Side-chain requirements of a nanobody against a GNAT family acetyltransferase

The site considered here, on a GNAT family acetyltransferase from Actinomycetaceae, poses a problem of mixed chemistry. Hydrophobic side chains lie among charged residues and exposed backbone, spread across a helix end, strands and loops. A binder must cover the nonpolar surface while supplying partners for any polar groups it buries. All structures and binding effects described here are computed estimates, which experiments would have to confirm.

Target sequence: MAIKIVNEASKVVVDGMNRLLPQLSSSATSMSEEDVARFLEQPSTTLFVYTPDDDPDNILGMLTLVVFEIPTGIRAWVEDVVVAEETRGQGAGRQLVDASVEYAHKIGAKTVDLTSRPTREAANRLYRRTGFEQRETNVYRYNC

Starting nanobody sequence: EVQLVESGGGLVQAGGSLRLSCVASGIINDNRVIAWYRQPPGNERDWVATIYRRHRNYADSVKGRFTVSRDNAKNTLYLQMNSLEPEDTATYYCWDFKKNIWGQGTLVTVSS

The two are predicted to dock like this:
Amino acid sequence: MAIKIVNEASKVVVDGMNRLLPQLSSSATSMSEEDVARFLEQPSTTLFVYTPDDDPDNILGMLTLVVFEIPTGIRAWVEDVVVAEETRGQGAGRQLVDASVEYAHKIGAKTVDLTSRPTREAANRLYRRTGFEQRETNVYRYNC
Amino acid sequence: EVQLVESGGGLVQAGGSLRLSCVASGIINDNRVIAWYRQPPGNERDWVATIYRRHRNYADSVKGRFTVSRDNAKNTLYLQMNSLEPEDTATYYCWDFKKNIWGQGTLVTVSS
């Protein structure tokens, strides 16, 4: 099993992302190759994918890392973590998270943040196992 | 398409200094995250230093001895290596974090 950073849109990448998107949101719509290319070209975003060693075109998980500079330093956020159901128990989620955290550390981010619904029990266990701490803080949302 | 070419390697005595260059065929600017890695003989590549905007980050083994810098006008990244030790002997690579593109490398040999 290998973690890769995706830097170009291709049919393999587009199809793989579109297979995984419904697991993140039941209302997700498919991305076109142009949509994926625009997403990948964003300076602040990095797409990590999880693939079998013997089938590197088979994307079985993905993670988006957002890294940006603010006056107080470099910040990093983990977004849209998903692993295909057929790969559960193979450590895919841990490998994706570990790779993203290592990447953020080497860039110089002082923290890596994420949010996770309390009902996402497996995800919350994963984040604790990989070294994330639950913070005592508020998350506010403004609906536009 | 980004291509990276390292240069400046060579033989140097312990305690000496060397400056490596990494020239990109594409545009290097403050938004690019580029790093130096090194591969000692028979070993895996180890991270050395990263430059991103005004921030520089270093592996513990090189802090205080190595300095990374960038000249955007020349599309060039530099690694200034001071107080070199035999353990610094390696092939040095630059790497673009997002494009996941490596250069061909430049060999640095530090003799005692």
């Amino acid at each position: 099993m290998a973690i890769k950073i995706v830097n170009e849109a291709s049919k393999v990448v587009v199809d793989g992302m579109n297979r995984l998107l419904p697991q993140l949101s039941s209302s997700a719509t498919s991305m076109s190759e142009e949509d994926v290319a625009r997403f990948l070209e964003q300076p602040s975003t990095t797409l990590f994918v999880y693939t079998p060693d013997d089938d590197p075109d088979n994307i079985l998980g993905m993670l988006t890392l957002v890294v940006f500079e603010i006056p107080t330093g470099i910040r990093a956020w983990v977004e849209d973590v998903v692993v295909a159901e057929e790969t559960r128990g193979q450590g895919a989620g841990r490998q994706l998270v570990d790779a993203s955290v290592e990447y953020a550390h080497k860039i110089g981010a002082k923290t890596v943040d994420l949010t996770s619904r309390p009902t996402r029990e497996a995800a919350n266990r994963l984040y604790r196992r990989t070294g994330f701490e639950q913070r005592e803080t508020n998350v506010y949302r403004y609906n536009c | 398409e980004v291509q990276l070419v390292e240069s400046g390697g060579g033989l140097v005595q312990a305690g000496g200094s060397l400056r490596l260059s990494c020239v990109a065929s594409g545009i290097i600017n403050d938004n690019r995250v580029i790093a130096w890695y090194r591969q000692p003989p028979g070993n895996e590549r180890d991270w050395v230093a990263t430059i991103y905007r005004r921030h520089r980050n270093y592996a513990d083994s090189v802090k205080g001895r190595f300095t990374v810098s960038r000249d955007n006008a020349k599309n060039t990244l530099y690694l200034q290596m001071n107080s070199l030790e035999p353990e610094d002997t390696a092939t040095y690579y630059c790497w673009d974090f997002k494009k996941n593109i490596w250069g061909q490398g430049t060999l640095v040999t530090v003799s005692s």

Residues are numbered sequentially along each chain, without an antibody numbering scheme. Every substitution is made in the binder, on the running best.

(1) The double mutant V33P/H55Y alters V33 in CDR1, which rests against target I107, and H55 in CDR2, which hydrogen-bonds to target E69 and lies against E69 and I74. It would seem that the pair leaves predicted affinity higher, and it becomes the running best. P33 and Y55 preserve these contacts, and the larger ring also reaches target G73. Proline may stiffen CDR1 while tyrosine covers more surface, but this mutant cannot separate their contributions.

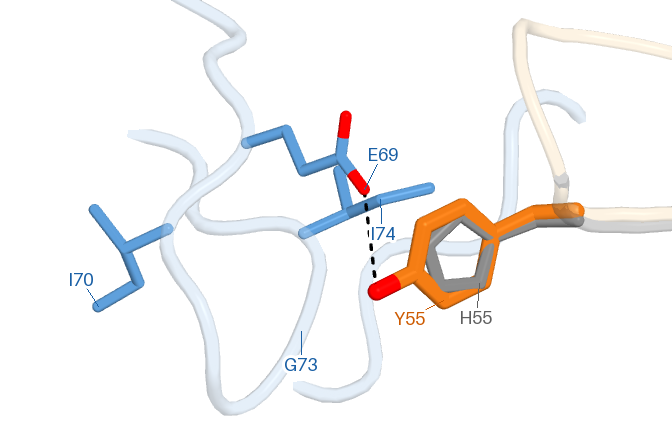
H55Y beside target E69, I70, G73 and I74, with the old side chain in gray, the new one in orange and target residues in blue. Each close-up shows one of several predicted models, with close polar atoms joined by dashes; the text goes by what most predictions agree on, which may be fewer bonds.

(2) K98S/K99H replaces adjacent CDR3 lysines: K98 hydrogen-bonds to the backbone of target L40, Q42 and T45, and the K99 backbone bonds to target N7. Modelled binding deteriorates against the running best. Both new residues merely graze N7, and contacts shift elsewhere. Serine is probably too short to reach the carbonyls that lysine serves, although histidine may share the responsibility.

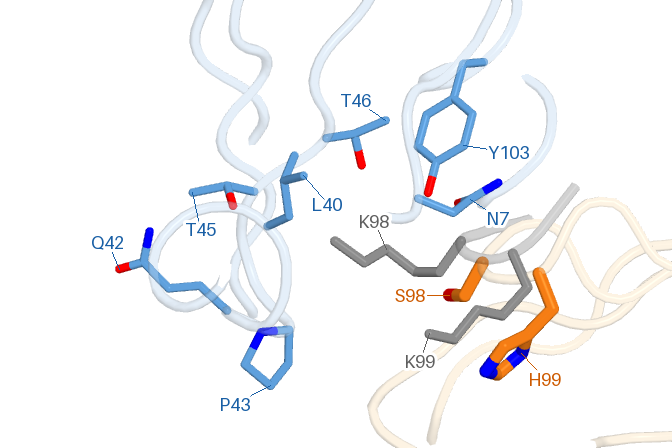
K98S/K99H with target N7, L40, Q42, P43 and T45.

(3) N57W changes a CDR2 asparagine that hydrogen-bonds to the backbone of target H105 and sits against G108, where the helix ends. As a result, much of the predicted affinity is lost. The mutant cannot be placed reliably on the target, so its contacts are unknown. A bulky indole plausibly fits poorly where a small amide meets the backbone.

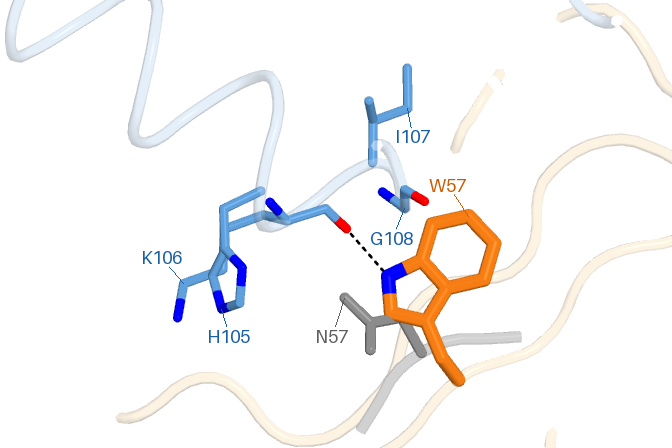
N57W near target H105, K106, I107 and G108.

(4) Y52F/N57W combines that substitution with removal of the hydroxyl from Y52, a CDR2 residue lying on target I74 and I107. The prediction is far worse than for the running best, again without a dependable bound arrangement. Since N57W alone has this effect, nothing can be concluded about Y52F.

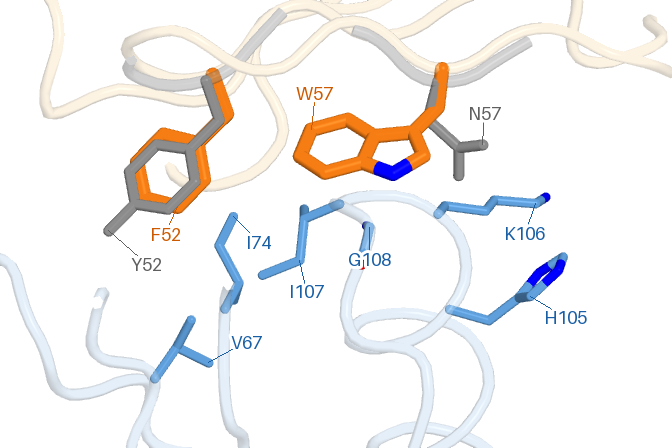
Y52F/N57W with target V67, I74 and H105 to G108.

(5) K99L replaces the CDR3 lysine whose backbone bonds to target N7. In the model, this mutant shows no real change from the running best and is not retained. L99 makes the same bond, which needs no particular side chain. This points toward K98S as the likelier cause of the loss in mutant 2.

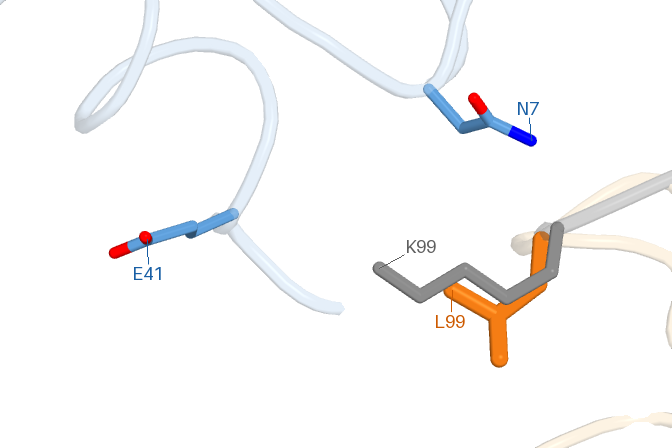
K99L near target N7 and E41.

(6) F97M exchanges a CDR3 ring that contacts Y103, K106 and I107 on the target helix. The substitution appears to leave computed affinity higher, and it is carried forward. M97 gives up K106, keeps Y103 and I107, and adds a hydrogen bond from its backbone to Y103. Binder N100 also begins to touch target I5 and bond to its backbone. The flexible methionine may allow CDR3 to settle more closely.

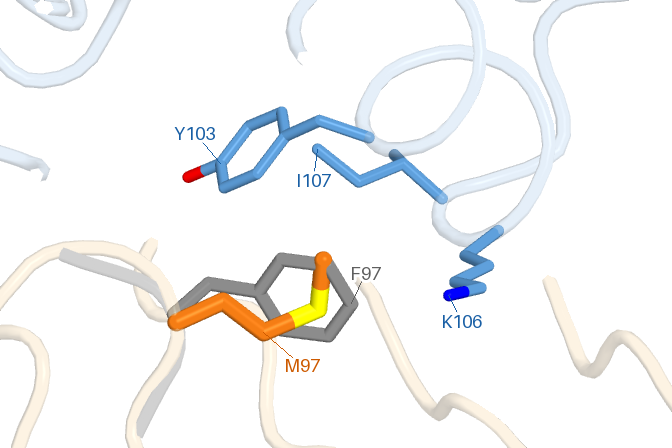
F97M against target Y103, K106 and I107.

(7) Y55L/N57D alters CDR2 at Y55, which bonds to target E69 and covers I74, and at N57, now bonded to the backbone of target H105 and K106. Predicted binding deteriorates sharply. L55 touches G108 instead, D57 finds no stable partner, and binder Y37, W47 and T50 lose contacts with K106. Neither new side chain can ordinarily donate a hydrogen bond, and aspartate may be repelled by carbonyls at the helix end, so either could be responsible.

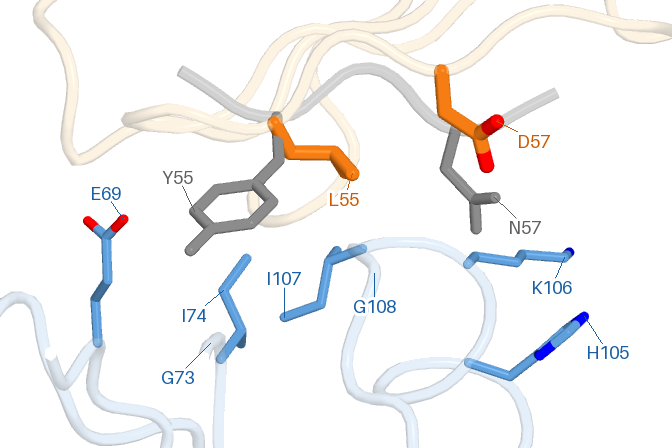
Y55L/N57D with target E69, G73, I74 and H105 to G108.

(8) N100E introduces a negative charge at the CDR3 residue that touches target I5 and bonds to its backbone. With this substitution, affinity is gained in the model, giving a new running best. E100 keeps both interactions. Binder K98 gains a backbone bond to target N7 and K99 now rests against N7, while the K98 bond to L40, the M97 bond to Y103 and the W95 contact with I5 disappear. Attraction to nearby target K4 is conceivable, but no salt bridge appears, and the contacts do not clearly explain the gain.

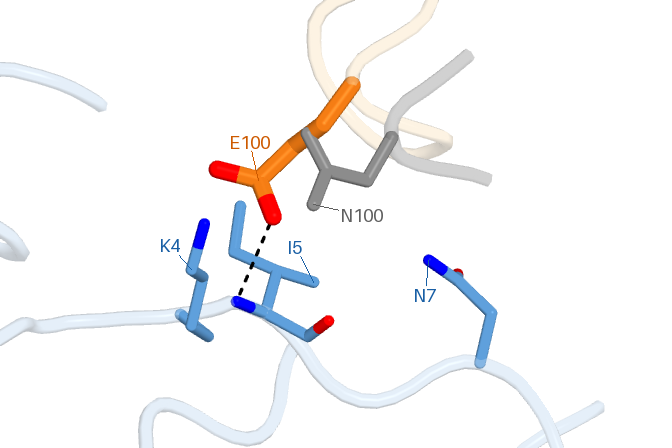
N100E beside target K4, I5 and N7.

(9) K99R preserves the charge of the CDR3 residue resting against target N7. The prediction shows no appreciable difference, and lysine stays. R99 only brushes N7, consistent with a side chain that contributes little.

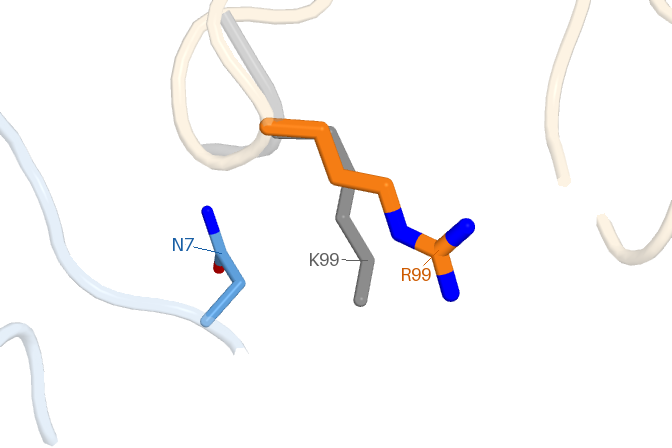
K99R beside target N7.

(10) I34L swaps isomers at a CDR1 position with no persistent target contact. Against the target, the mutant is predicted to match the running best, which stands. Leucine likewise stays out of the interface, presumably explaining the indifference.

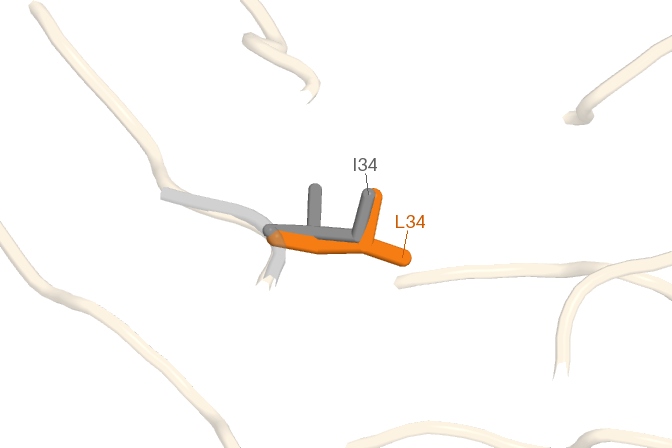
I34L, with no target residue close enough to be drawn.

(11) T50V replaces a hydroxyl with a methyl group in CDR2, where T50 contacts target K106 and bonds to its backbone. This seems to leave predicted affinity lower. V50 touches K106 and I107 but cannot form the hydrogen bond, and binder Y55 also loses its bond to target E69. Because the two side chains are similar in shape, the hydroxyl is probably what matters, and added nonpolar contact does not compensate.

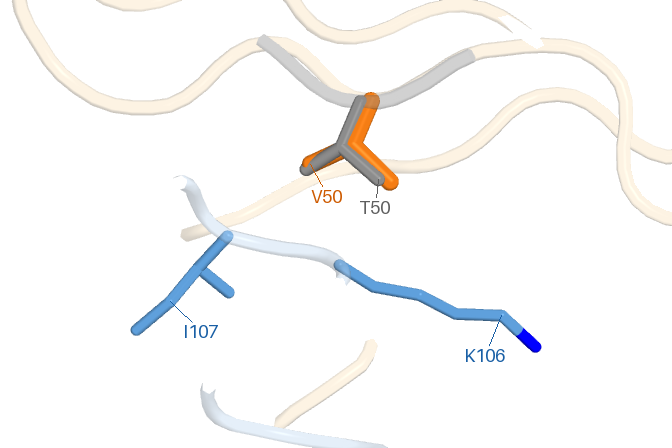
T50V against target K106 and I107.

(12) I34L/K99R joins substitutions at I34, away from the interface, and K99, beside target N7. Computed binding holds steady, and neither is adopted. L34 remains out of contact and R99 lies against N7, so the individually neutral changes show no sign of cooperating.

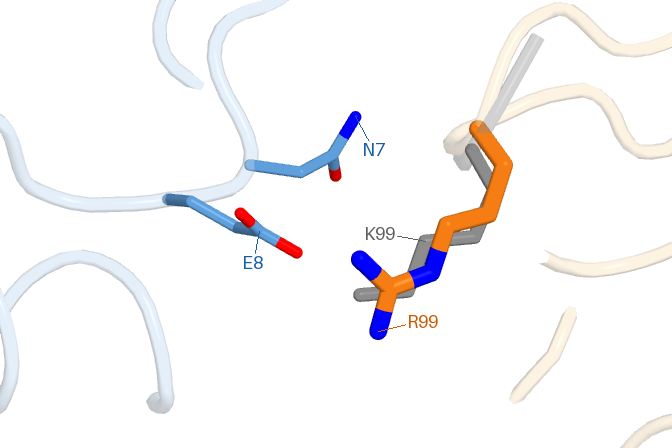
K99R near target N7 and E8.

(13) N31Y/R53L changes N31 in CDR1, which touches target P43, and R53 in CDR2, which forms a salt bridge with target E69. Predicted affinity is neither gained nor lost, and the running best remains. Y31 still meets P43, L53 lies against E69, and binder Y52 gains target V67. The lost salt bridge is either unimportant or offset by other contacts.

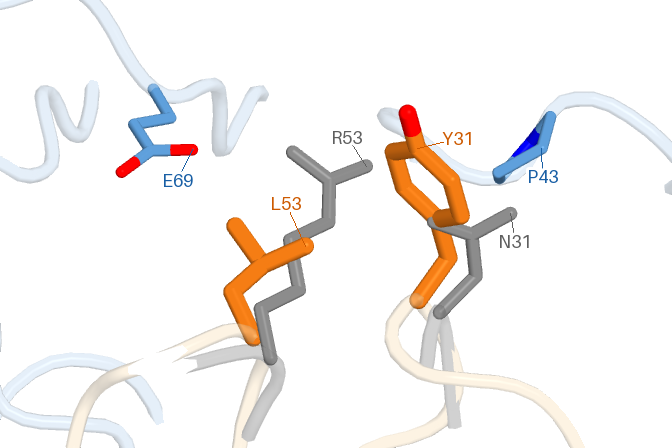
N31Y/R53L with target P43 and E69.

(14) R53L alone removes the same salt bridge to target E69. The computed verdict is no difference, and arginine is kept. L53 again rests on E69, while binder T50 gains target I107 and Y52 gains V67. Neighbouring binder R54 also pairs with E69 and may make R53 dispensable. By comparison with mutant 13, N31Y appears to add little.

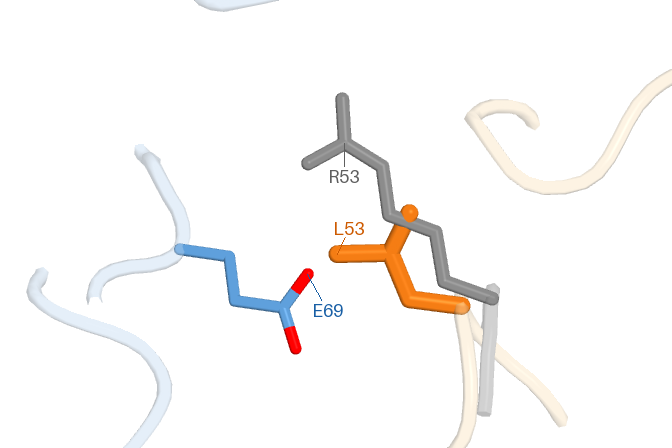
R53L beside target E69.

(15) P33V/R53L restores the original valine where P33 meets target I107, and again removes the salt bridge to target E69. This mutant is a large predicted regression from the running best. V33 still touches I107 and L53 touches E69, but binder M97 shifts from I107 to K106, and N57 loses its bond to the K106 backbone. As R53L alone is neutral, P33V is implicated, at least in this background. Proline may hold CDR1 in a shape that positions the neighbouring loops.

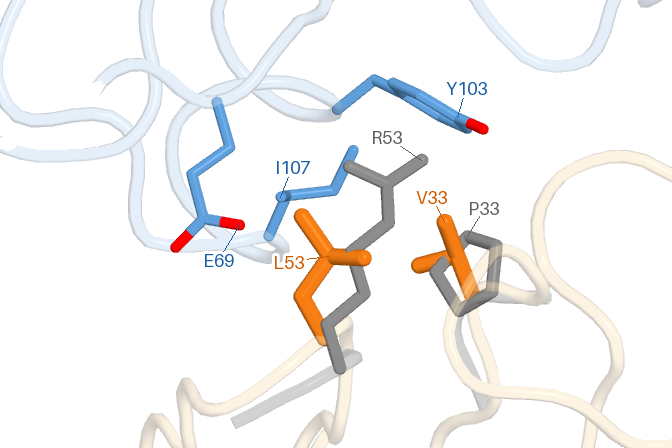
P33V/R53L with target E69, Y103 and I107.

(16) R53L/K99R alters the arginine paired with target E69 and the lysine against target N7. It would seem that predicted affinity stays where it was, so the running best is unchanged. L53 contacts E69 and R99 scarcely reaches N7, in keeping with the tolerance each position shows separately.

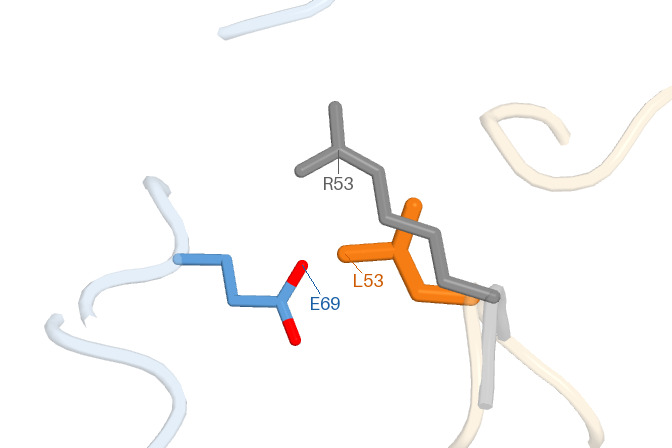
R53L next to target E69.

(17) P33L/R53K replaces the proline on target I107 and shortens the basic residue paired with target E69. Modelled binding deteriorates greatly. L33 reaches target Y103 as well as I107, yet binder M97 loses I107, and K53 touches E69 without a salt bridge. R53K is untested alone, but the resemblance to mutant 15 suggests that losing proline is the main cost.

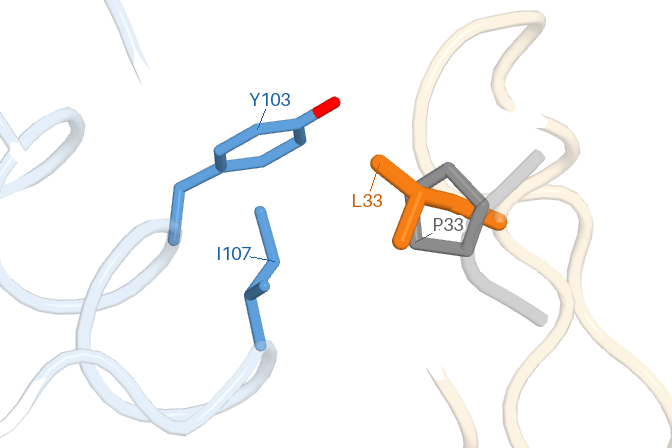
P33L against target Y103 and I107.

The best design overall is mutant 8, which carries V33P/H55Y/F97M/N100E. It is predicted to bind far better than the starting nanobody, with a confidently modelled interface.

Final sequence: EVQLVESGGGLVQAGGSLRLSCVASGIINDNRPIAWYRQPPGNERDWVATIYRRYRNYADSVKGRFTVSRDNAKNTLYLQMNSLEPEDTATYYCWDMKKEIWGQGTLVTVSS

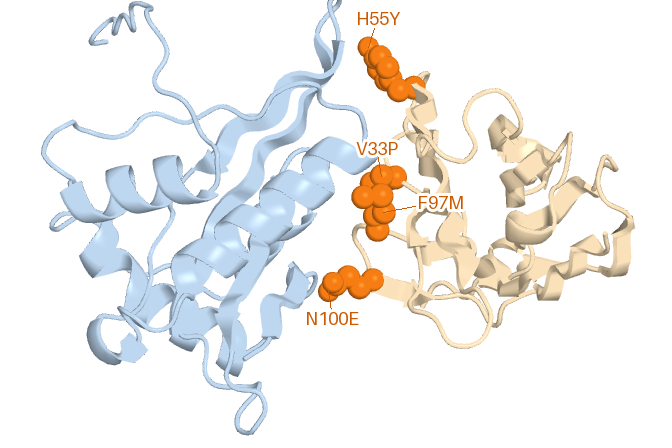
The final complex, with the target in pale blue, the binder in pale orange and side chains that differ from the start as orange spheres.

The predictions favor a binder that covers target Y103, I107 and I74 with nonpolar groups while hydrogen-bonding to the backbone at the helix end. On the binder, this means proline at 33, methionine in preference to phenylalanine at 97, a hydroxyl at 50 and the small amide of asparagine at 57. Tyrosine at 55 suits target E69 and I74, lysine at 98 reaches the backbone of target Q42 and T45, and glutamate is preferred to asparagine at 100, beside target I5. Binder Y37 and W47 engage target K106, Y52 covers the isoleucines and R54 pairs with E69, although the need for these residues is not isolated here.

Binder positions 31, 34 and 99 tolerate the changes tried, and 53 accepts leucine, all without predicted gain. The predictions disfavor tryptophan at 57, valine at 50 and, in the combinations examined, replacement of P33, shortening of K98 or removal of the donors at 55 and 57 together. At this site, extra nonpolar contact appears to be a poor exchange for a well-placed hydrogen bond to the target backbone.